# Side-chain preferences of a minibinder against a Sulfobacillus HK97 gp10 family phage protein

The binder covered a largely helical surface of the HK97 gp10 family phage protein from Sulfobacillus, where leucines and aromatic side chains formed a hydrophobic patch bordered by charged residues.

Target sequence: MAKDDLSFELLAAGLRRDSQDLGRFAEVLATKLEAALPGQVTVTRQGGLFQKVKPVKTVTVQLDPWHYELSVDQGRPTTRRVKRVRGVAIKTEPLSLAAWIEELAKSLYEAAQNEEAARLALERFLIQP

Starting minibinder, 93 residues: SRERLVRRYARFRREVVEALRAGSPSAARRIDEFERFVDRHEREPATREFLRRQIRRLRRIARLVRREGPTGEVDKAAMLALIIFELGLVLLA

Predicted structure:
């Protein structure tokens, strides 16, 4: 269990050395999660109205009661999850990238167990390129 | 090329998953094939260690499936391993 976190941290360290790679990670992750969880992923982007390319600034994945947030606006990932009850944020947990991914995966699995549409979407996420 | 390797890793992952969910005895053989491919072709140490860790998790699951059949706890462990593996492949892409 703990050893899985280490290999993810090593891969994430490579992303911290190149902001272009971090932006690509955020874009791919957002794209795959939007397809799997329609209406549950919010993406914000940087840049003014006249920029042709607007890189991802934040990705938020809603898996109630947790909102999983990835921010890339400082050249490295800032990852956290926020617990919301009746729309009110009651807890904010900063997480390492490895821990964020693990908790996100647990939440995705639990959502798939509770609803057939979510289960089918998750299976497509895991099988699709 | 990096892209070709990542596509092969994704293919191995899918084949192993299908074998595990079917309870097929071929799962262990496919995991061994995947390990040999990684050892032969992956030169980046951090990526090799990540993949070797996923292989160890898959082997543990394969042993549980052979011993107990596909139970709810085995299915949960397999799905979590697959989600973590897929997110890892996204990082490699």
């Amino acid at each position: 269990m703990a050893k899985d976190d280490l290999s993810f941290e090593l891969l994430a360290a490579g992303l911290r050395r190149d902001s272009q790679d971090l932006g690509r990670f955020a874009e791919v992750l957002a794209t795959k999660l939007e397809a799997a969880l329609p209406g549950q992923v919010t993406v914000t982007r940087q840049g003014g109205l006249f920029q042709k390319v607007k890189p991802v600034k934040t990705v938020t994945v809603q898996l109630d009661p947790w909102h999983y947030e990835l921010s890339v606006d400082q050249g490295r990932p800032t990852t956290r999850r926020v617990k919301r009850v009746r729309g009110v944020a009651i807890k904010t947990e900063p997480l390492s990238l490895a821990a964020w991914i693990e908790e996100l995966a647990k939440s995705l699995y639990e959502a798939a167990q509770n609803e057939e549409a979510a289960r089918l979407a998750l299976e497509r996420f895991l099988i699709q390129p | 090329s990096r892209e070709r390797l990542v596509r092969r890793y994704a293919r191995f992952r899918r084949e192993v998953v299908e074998a595990l969910r079917a309870g097929s005895p071929s799962a262990a053989r496919r995991i061994d094939e995947f390990e040999r491919f990684v050892d032969r072709h992956e030169r980046e140490p951090a990526t090799r260690e990540f993949l070797r860790r996923q292989i160890r998790r898959l082997r543990r699951i394969a042993r549980l499936v052979r011993r107990e059949g596909p139970t709810g706890e085995v299915d949960k462990a397999a799905m979590l391993a697959l989600i973590i593996f897929e997110l890892g492949l996204v990082l490699l892409a």

Binder helix 4 lay across this patch, helix 3 met the target's N-terminal segment, and helix 1 approached its C-terminal end. All structures and binding effects described here were computed, and none was measured. Each mutant carried a change to the binder and was compared with the reference, meaning the best design up to that point.

## Helix 3 and the hydrophobic centre

The first mutant, Arg53Glu, replaced an arginine that touched target Lys3 and Ser7 and hydrogen-bonded to the Lys3 backbone. It was predicted to bind better and became the reference. Binder Leu80 gained contact with target Tyr109, but the glutamate itself sat near the like-charged target Asp4, so the local contacts did not explain the gain.

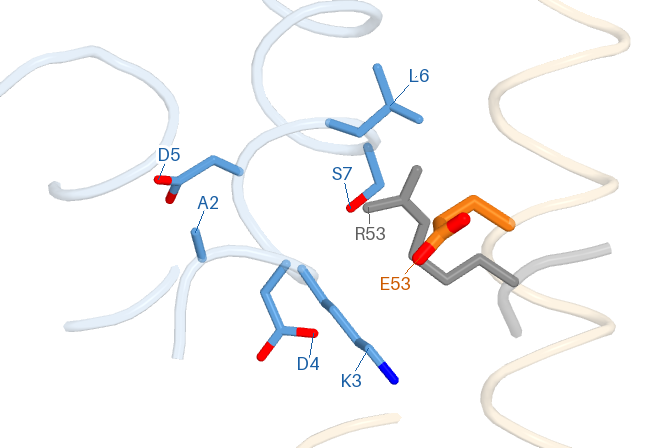
Arg53Glu beside target Lys3, Asp4 and Ser7, with the old side chain gray, the new one orange and target residues blue. Each close-up shows one of several predicted models, with close polar atoms joined by dashes; some don't hold up in repeat predictions, and the text doesn't count them.

On helix 4, Leu87Tyr altered a leucine resting against target Ile101 and Phe125. The mutant underperformed the reference by a wide margin in silico and could not be placed reliably on the target. A bulky ring bearing a hydroxyl probably suited this nonpolar site poorly.

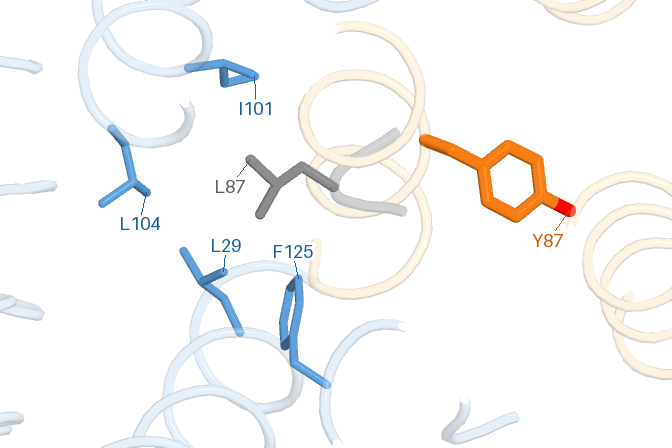
Leu87Tyr overlaid on the reference pose, with target Leu29, Ile101, Leu104 and Phe125.

Leu87Asp put a short, acidic side chain in place of the same leucine, beside target Ile101 and Phe125. Predicted binding was far worse, again without a dependable arrangement. Burying a carboxylate would be expected to sacrifice both its hydration and the leucine's hydrophobic contact.

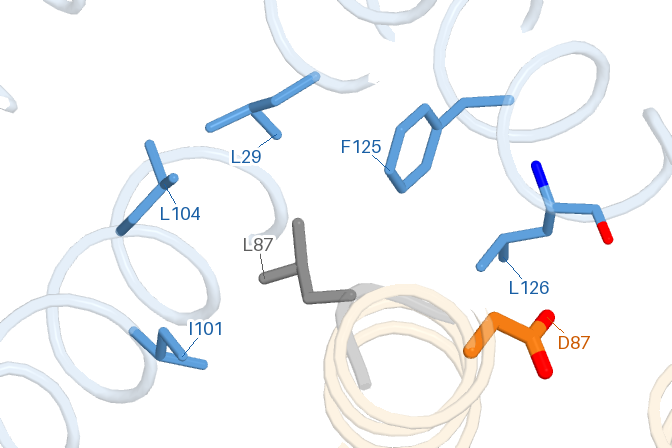
Leu87Asp overlaid on the reference pose, near target Ile101, Leu104 and Phe125.

Phe50Thr removed a helix 3 ring that lay against target Ser7 and Leu11. This mutant was predicted to bind much worse, and its position on the target was uncertain. Threonine was presumably too small and polar to cover the same surface.

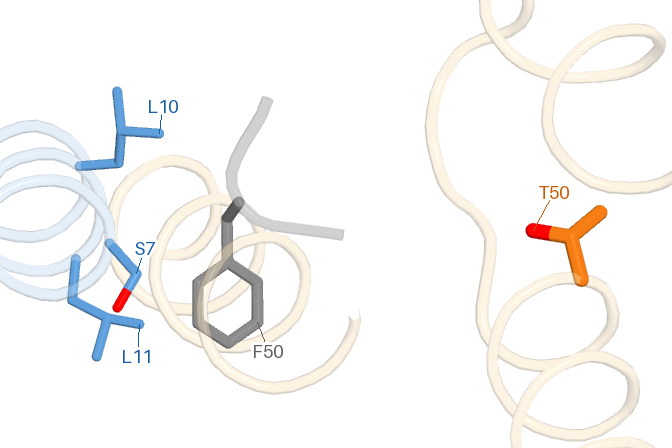
Phe50Thr superimposed on the reference pose, with target Ser7, Leu10 and Leu11.

Gly88Phe added a ring where glycine had only grazed target Leu11. It underperformed in silico, although the phenylalanine reached target Phe8 and Leu11. The added contact may have come at the cost of crowding.

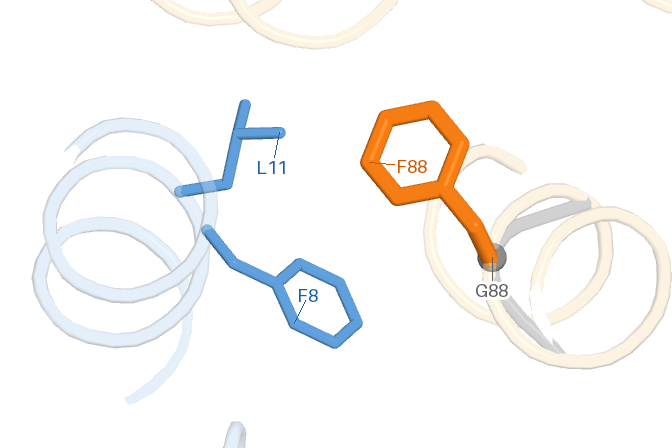
Gly88Phe next to target Phe8 and Leu11.

In Arg57Tyr, an aromatic residue replaced the salt-bridge partner of target Asp4. The modelled binding was far worse, and no trustworthy complex emerged. Loss of the charge pair was a plausible cause, since a neutral tyrosine could not reproduce it.

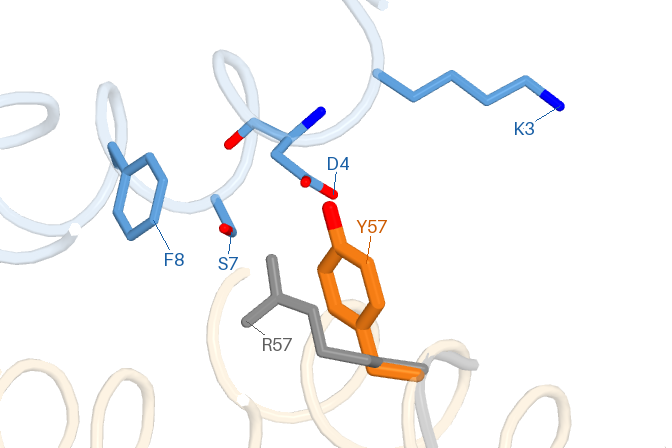
Arg57Tyr placed on the reference pose, with target Lys3, Asp4, Ser7 and Phe8.

Thr47Lys lengthened a helix 3 residue that had no consistent contact with the target. It outperformed the reference in silico and was carried forward with Arg53Glu. The lysine lay against target Leu11, while binder Glu53 gained contact with target Asp4 and binder Leu91 with target Leu97. Binder Arg13 and Val90 lost packing against target Leu126 and Lys32, respectively. The hydrocarbon stem of lysine may have helped cover the edge of the patch.

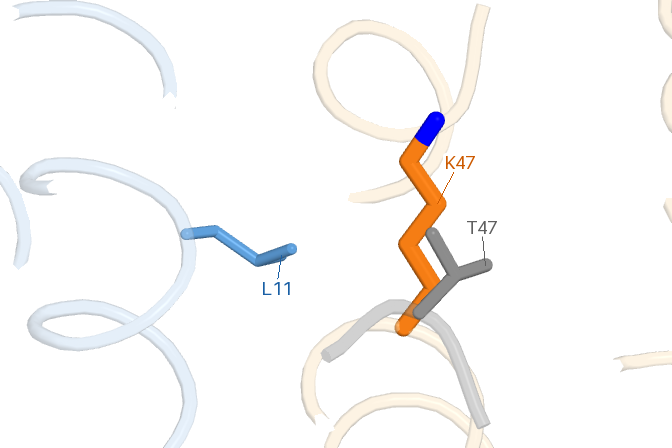
Thr47Lys alongside target Leu11.

## The flank facing the target's C-terminal region

Leu80Ser shortened a side chain that spanned target Ala105, Lys106 and Tyr109. The mutant was predicted to bind worse. Serine only brushed Ala105, and binder Leu91 lost target Leu97, suggesting that position 80 needed more nonpolar bulk.

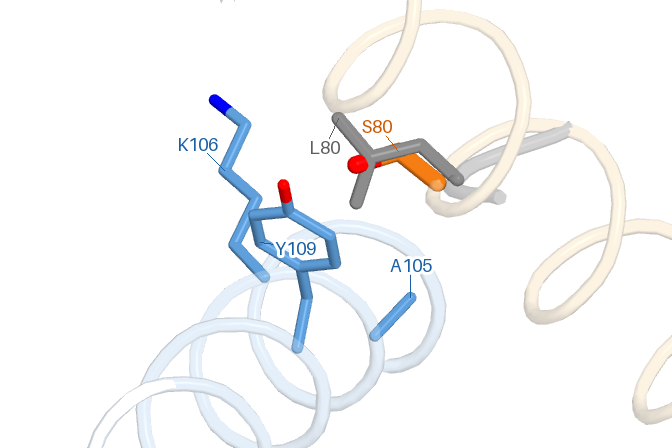
Leu80Ser facing target Ala105, Lys106 and Tyr109.

The neighbouring change, Met79Leu, concerned a methionine touching target Tyr109, Leu122 and Leu126. It underperformed in silico. Leucine retained only Tyr109, and among mixed gains and losses elsewhere, binder Leu80 parted from target Ala105. The longer, unbranched methionine probably reached across this surface more easily.

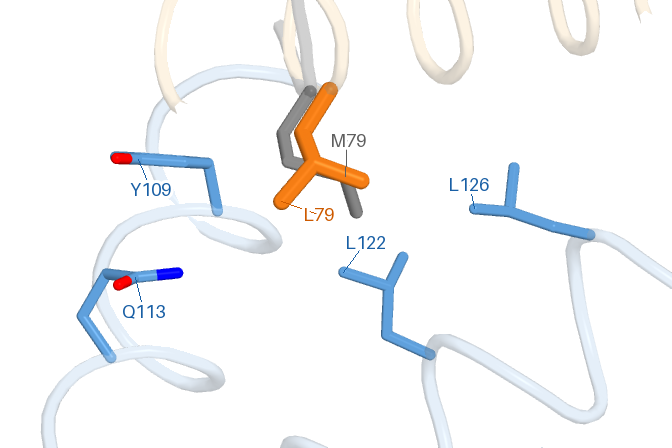
Met79Leu with target Tyr109, Gln113, Leu122 and Leu126.

Arg21Glu reversed a helix 1 charge that had paired with target Glu123 in the starting design but had no lasting partner in the reference. Binding was predicted to be far worse. The glutamate also lacked a partner, yet the binder shifted, separating its Ile83 from target Leu108 and its Leu91 from target Leu15. Longer-range repulsion was possible, but direct contacts offered no explanation.

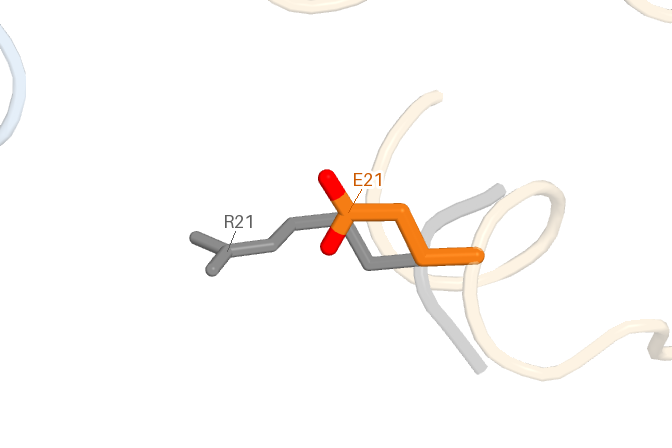
Arg21Glu with the reference binder overlaid on the mutant's pose, and no target residue near enough to draw.

## Along helix 4

Leu91Met exchanged a leucine nestled among target Phe8, Leu11, Leu15, Phe25 and Leu97. Predicted binding was essentially unchanged, so leucine stayed. Methionine reached the same residues, although binder Met79 lost target Leu122. The pocket appeared to accept either of these similarly sized hydrophobic side chains.

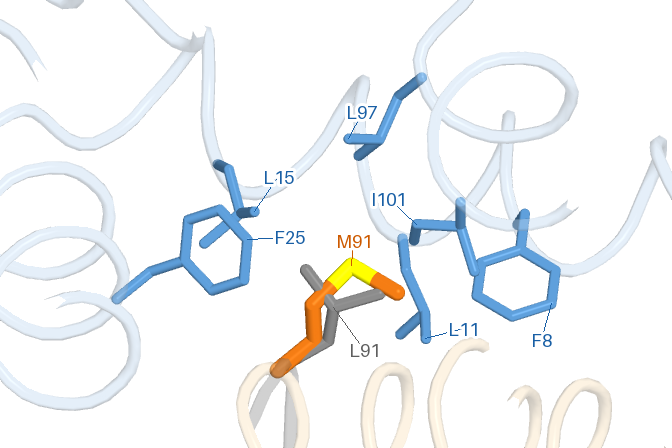
Leu91Met among target Phe8, Leu11, Leu15, Phe25 and Leu97.

Val90Ala trimmed a residue in contact with target Phe25, Val28 and Leu29. This mutant greatly outperformed the reference in silico and replaced it. Alanine kept the same partners, and binder Leu87 now reached target Leu33, while binder Ile83 and Glu86 lost packing against target Leu108 and Lys32, respectively. The smaller residue may have let helix 4 settle more comfortably, and alanine's greater preference for helices could also have contributed.

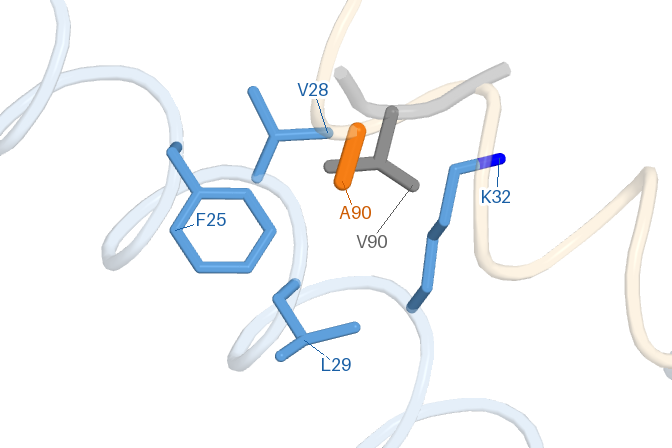
Val90Ala opposite target Phe25, Val28, Leu29 and Lys32.

Glu86Gln neutralised a residue that formed a salt bridge with target Lys32 and leaned on target Phe125. The mutant performed about as well as the reference in silico and was not retained. Glutamine still touched Phe125 and hydrogen-bonded to the backbone of target Phe125 and Gln128, which perhaps offset the missing salt bridge. Elsewhere, binder Ala10 met target Pro129, and binder Leu87 lost target Leu33.

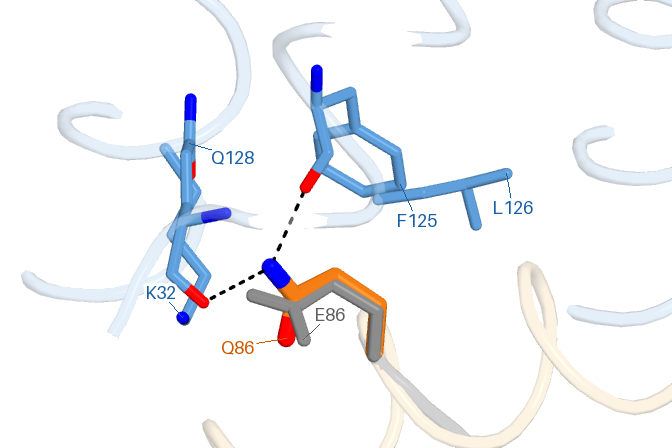
Glu86Gln with target Lys32, Phe125, Leu126 and Gln128.

Leu82Phe enlarged a side chain lying against target Leu126. It was predicted to bind much worse. The ring scarcely met Leu126, and despite some new contacts elsewhere, binder Ile83, Leu87 and Ala90 lost target Leu126, Leu33 and Val28, respectively. The extra bulk seemed to disturb the seating of the helix.

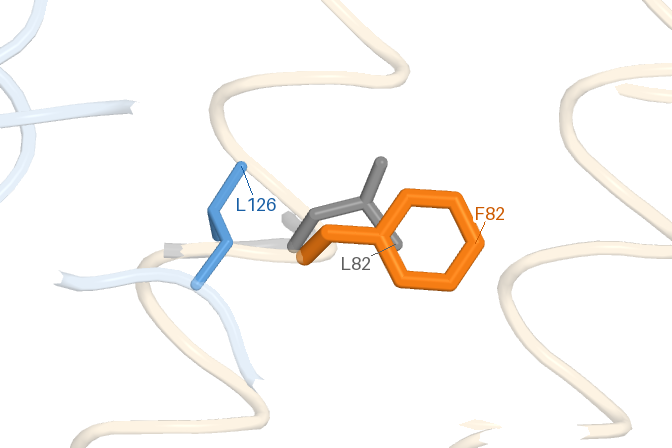
Leu82Phe beside target Leu126.

Lys76Ile placed a branched, uncharged residue where lysine had rested on target Tyr109. The mutant underperformed severely in silico, leaving its binding arrangement unresolved. Lysine had also paired with target Glu110 in the starting design, so both its reach and its charge may have mattered.

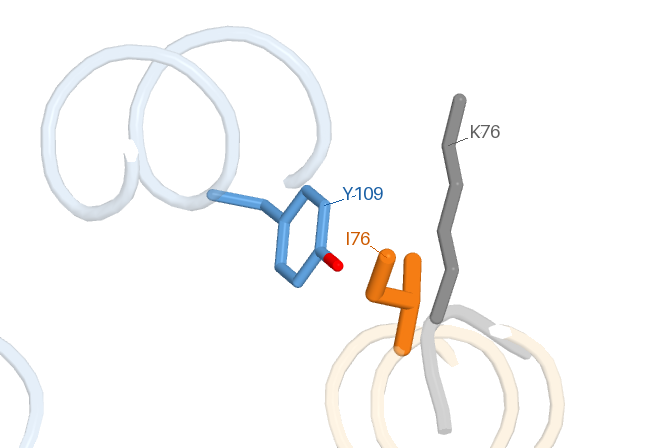
Lys76Ile overlaid on the reference pose, next to target Tyr109.

## Around target Phe125 and Leu126

Arg13Val replaced a helix 1 arginine that touched target Leu126 and hydrogen-bonded to its backbone. The mutant was predicted to bind better and became the reference. Valine made no persistent target contact, but binder Arg7 reached target Pro129, binder Glu53 hydrogen-bonded to target Ser7, and binder Glu86 met target Leu126. Meanwhile, binder Met79 and Ile83 lost Leu126, and Met79 also lost target Leu122. The benefit was therefore probably indirect.

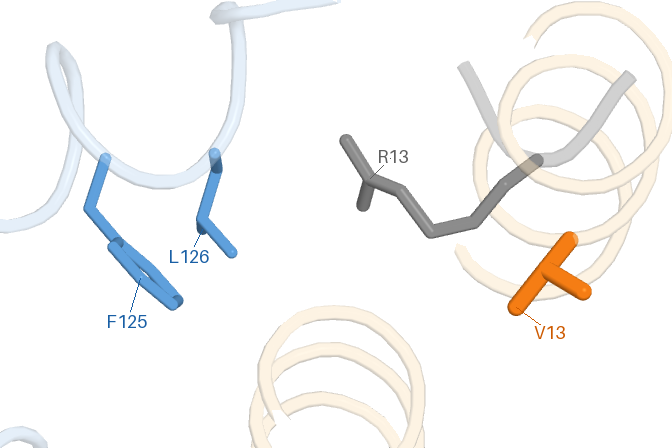
Arg13Val near target Phe125 and Leu126.

Leu87Phe altered the central leucine, by then in contact with target Ile101, Leu104, Ala105 and Phe125. It underperformed the reference in silico. The ring added target Leu29, Leu33 and Leu108 but lost Ala105, and binder Ala90 no longer touched Leu29. Together with the tyrosine and aspartate mutants, this suggested a site that disfavoured aromatic bulk and tolerated polar groups even less.

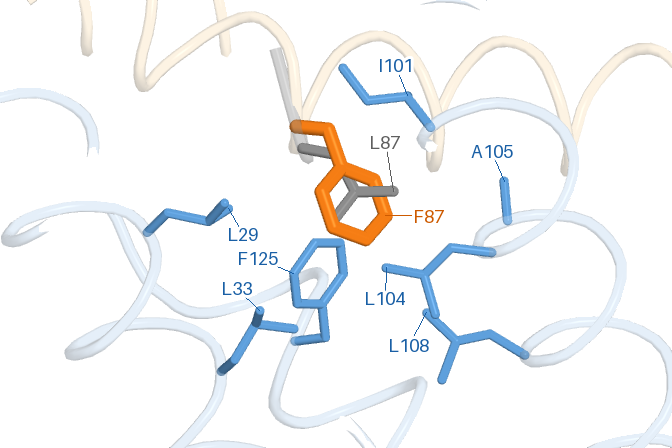
Leu87Phe among target Leu29, Leu33, Ile101, Leu104, Leu108 and Phe125.

## The interface as a whole

The best design in the series was Arg13Val + Thr47Lys + Arg53Glu + Val90Ala. It was predicted to bind far better than the starting design, and its interface was modelled with confidence.

Final sequence: SRERLVRRYARFVREVVEALRAGSPSAARRIDEFERFVDRHEREPAKREFLREQIRRLRRIARLVRREGPTGEVDKAAMLALIIFELGLALLA

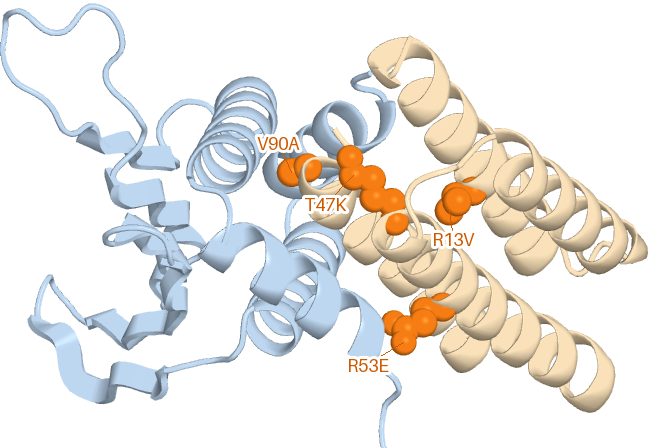
The final complex, with the target pale blue, the binder pale orange and side chains that differ from the start as orange spheres.

The predictions favoured a closely fitted hydrophobic face on binder helix 4. At its centre, Leu87 lay against target Ile101 and Phe125, a small Ala90 faced target Phe25, Val28 and Leu29, and either leucine or methionine at position 91 met target Phe8 and Leu11. Binder Met79, Leu80 and Leu82 extended this face toward target Tyr109 and Leu126. Binder Ile83 and Ile84 also took part but were never varied.

At the margins, the models preferred binder Phe50 over target Leu11, Lys76 beside target Tyr109 and Glu110, and arginine at binder positions 21 and 57, while position 86 accepted glutamate or glutamine. Binder Val13, Lys47 and Glu53 were favoured for less certain reasons, and neither Val13 nor Lys47 was among the final contacts.

The predictions argued against polar or charged replacements at binder positions 50, 80 and 87, against aromatic rings at 82, 87 and 88, and against removing the basic side chains at 21, 57 and 76. On this surface they favoured side chains of suitable size and shape, even where a larger one touched more of the target.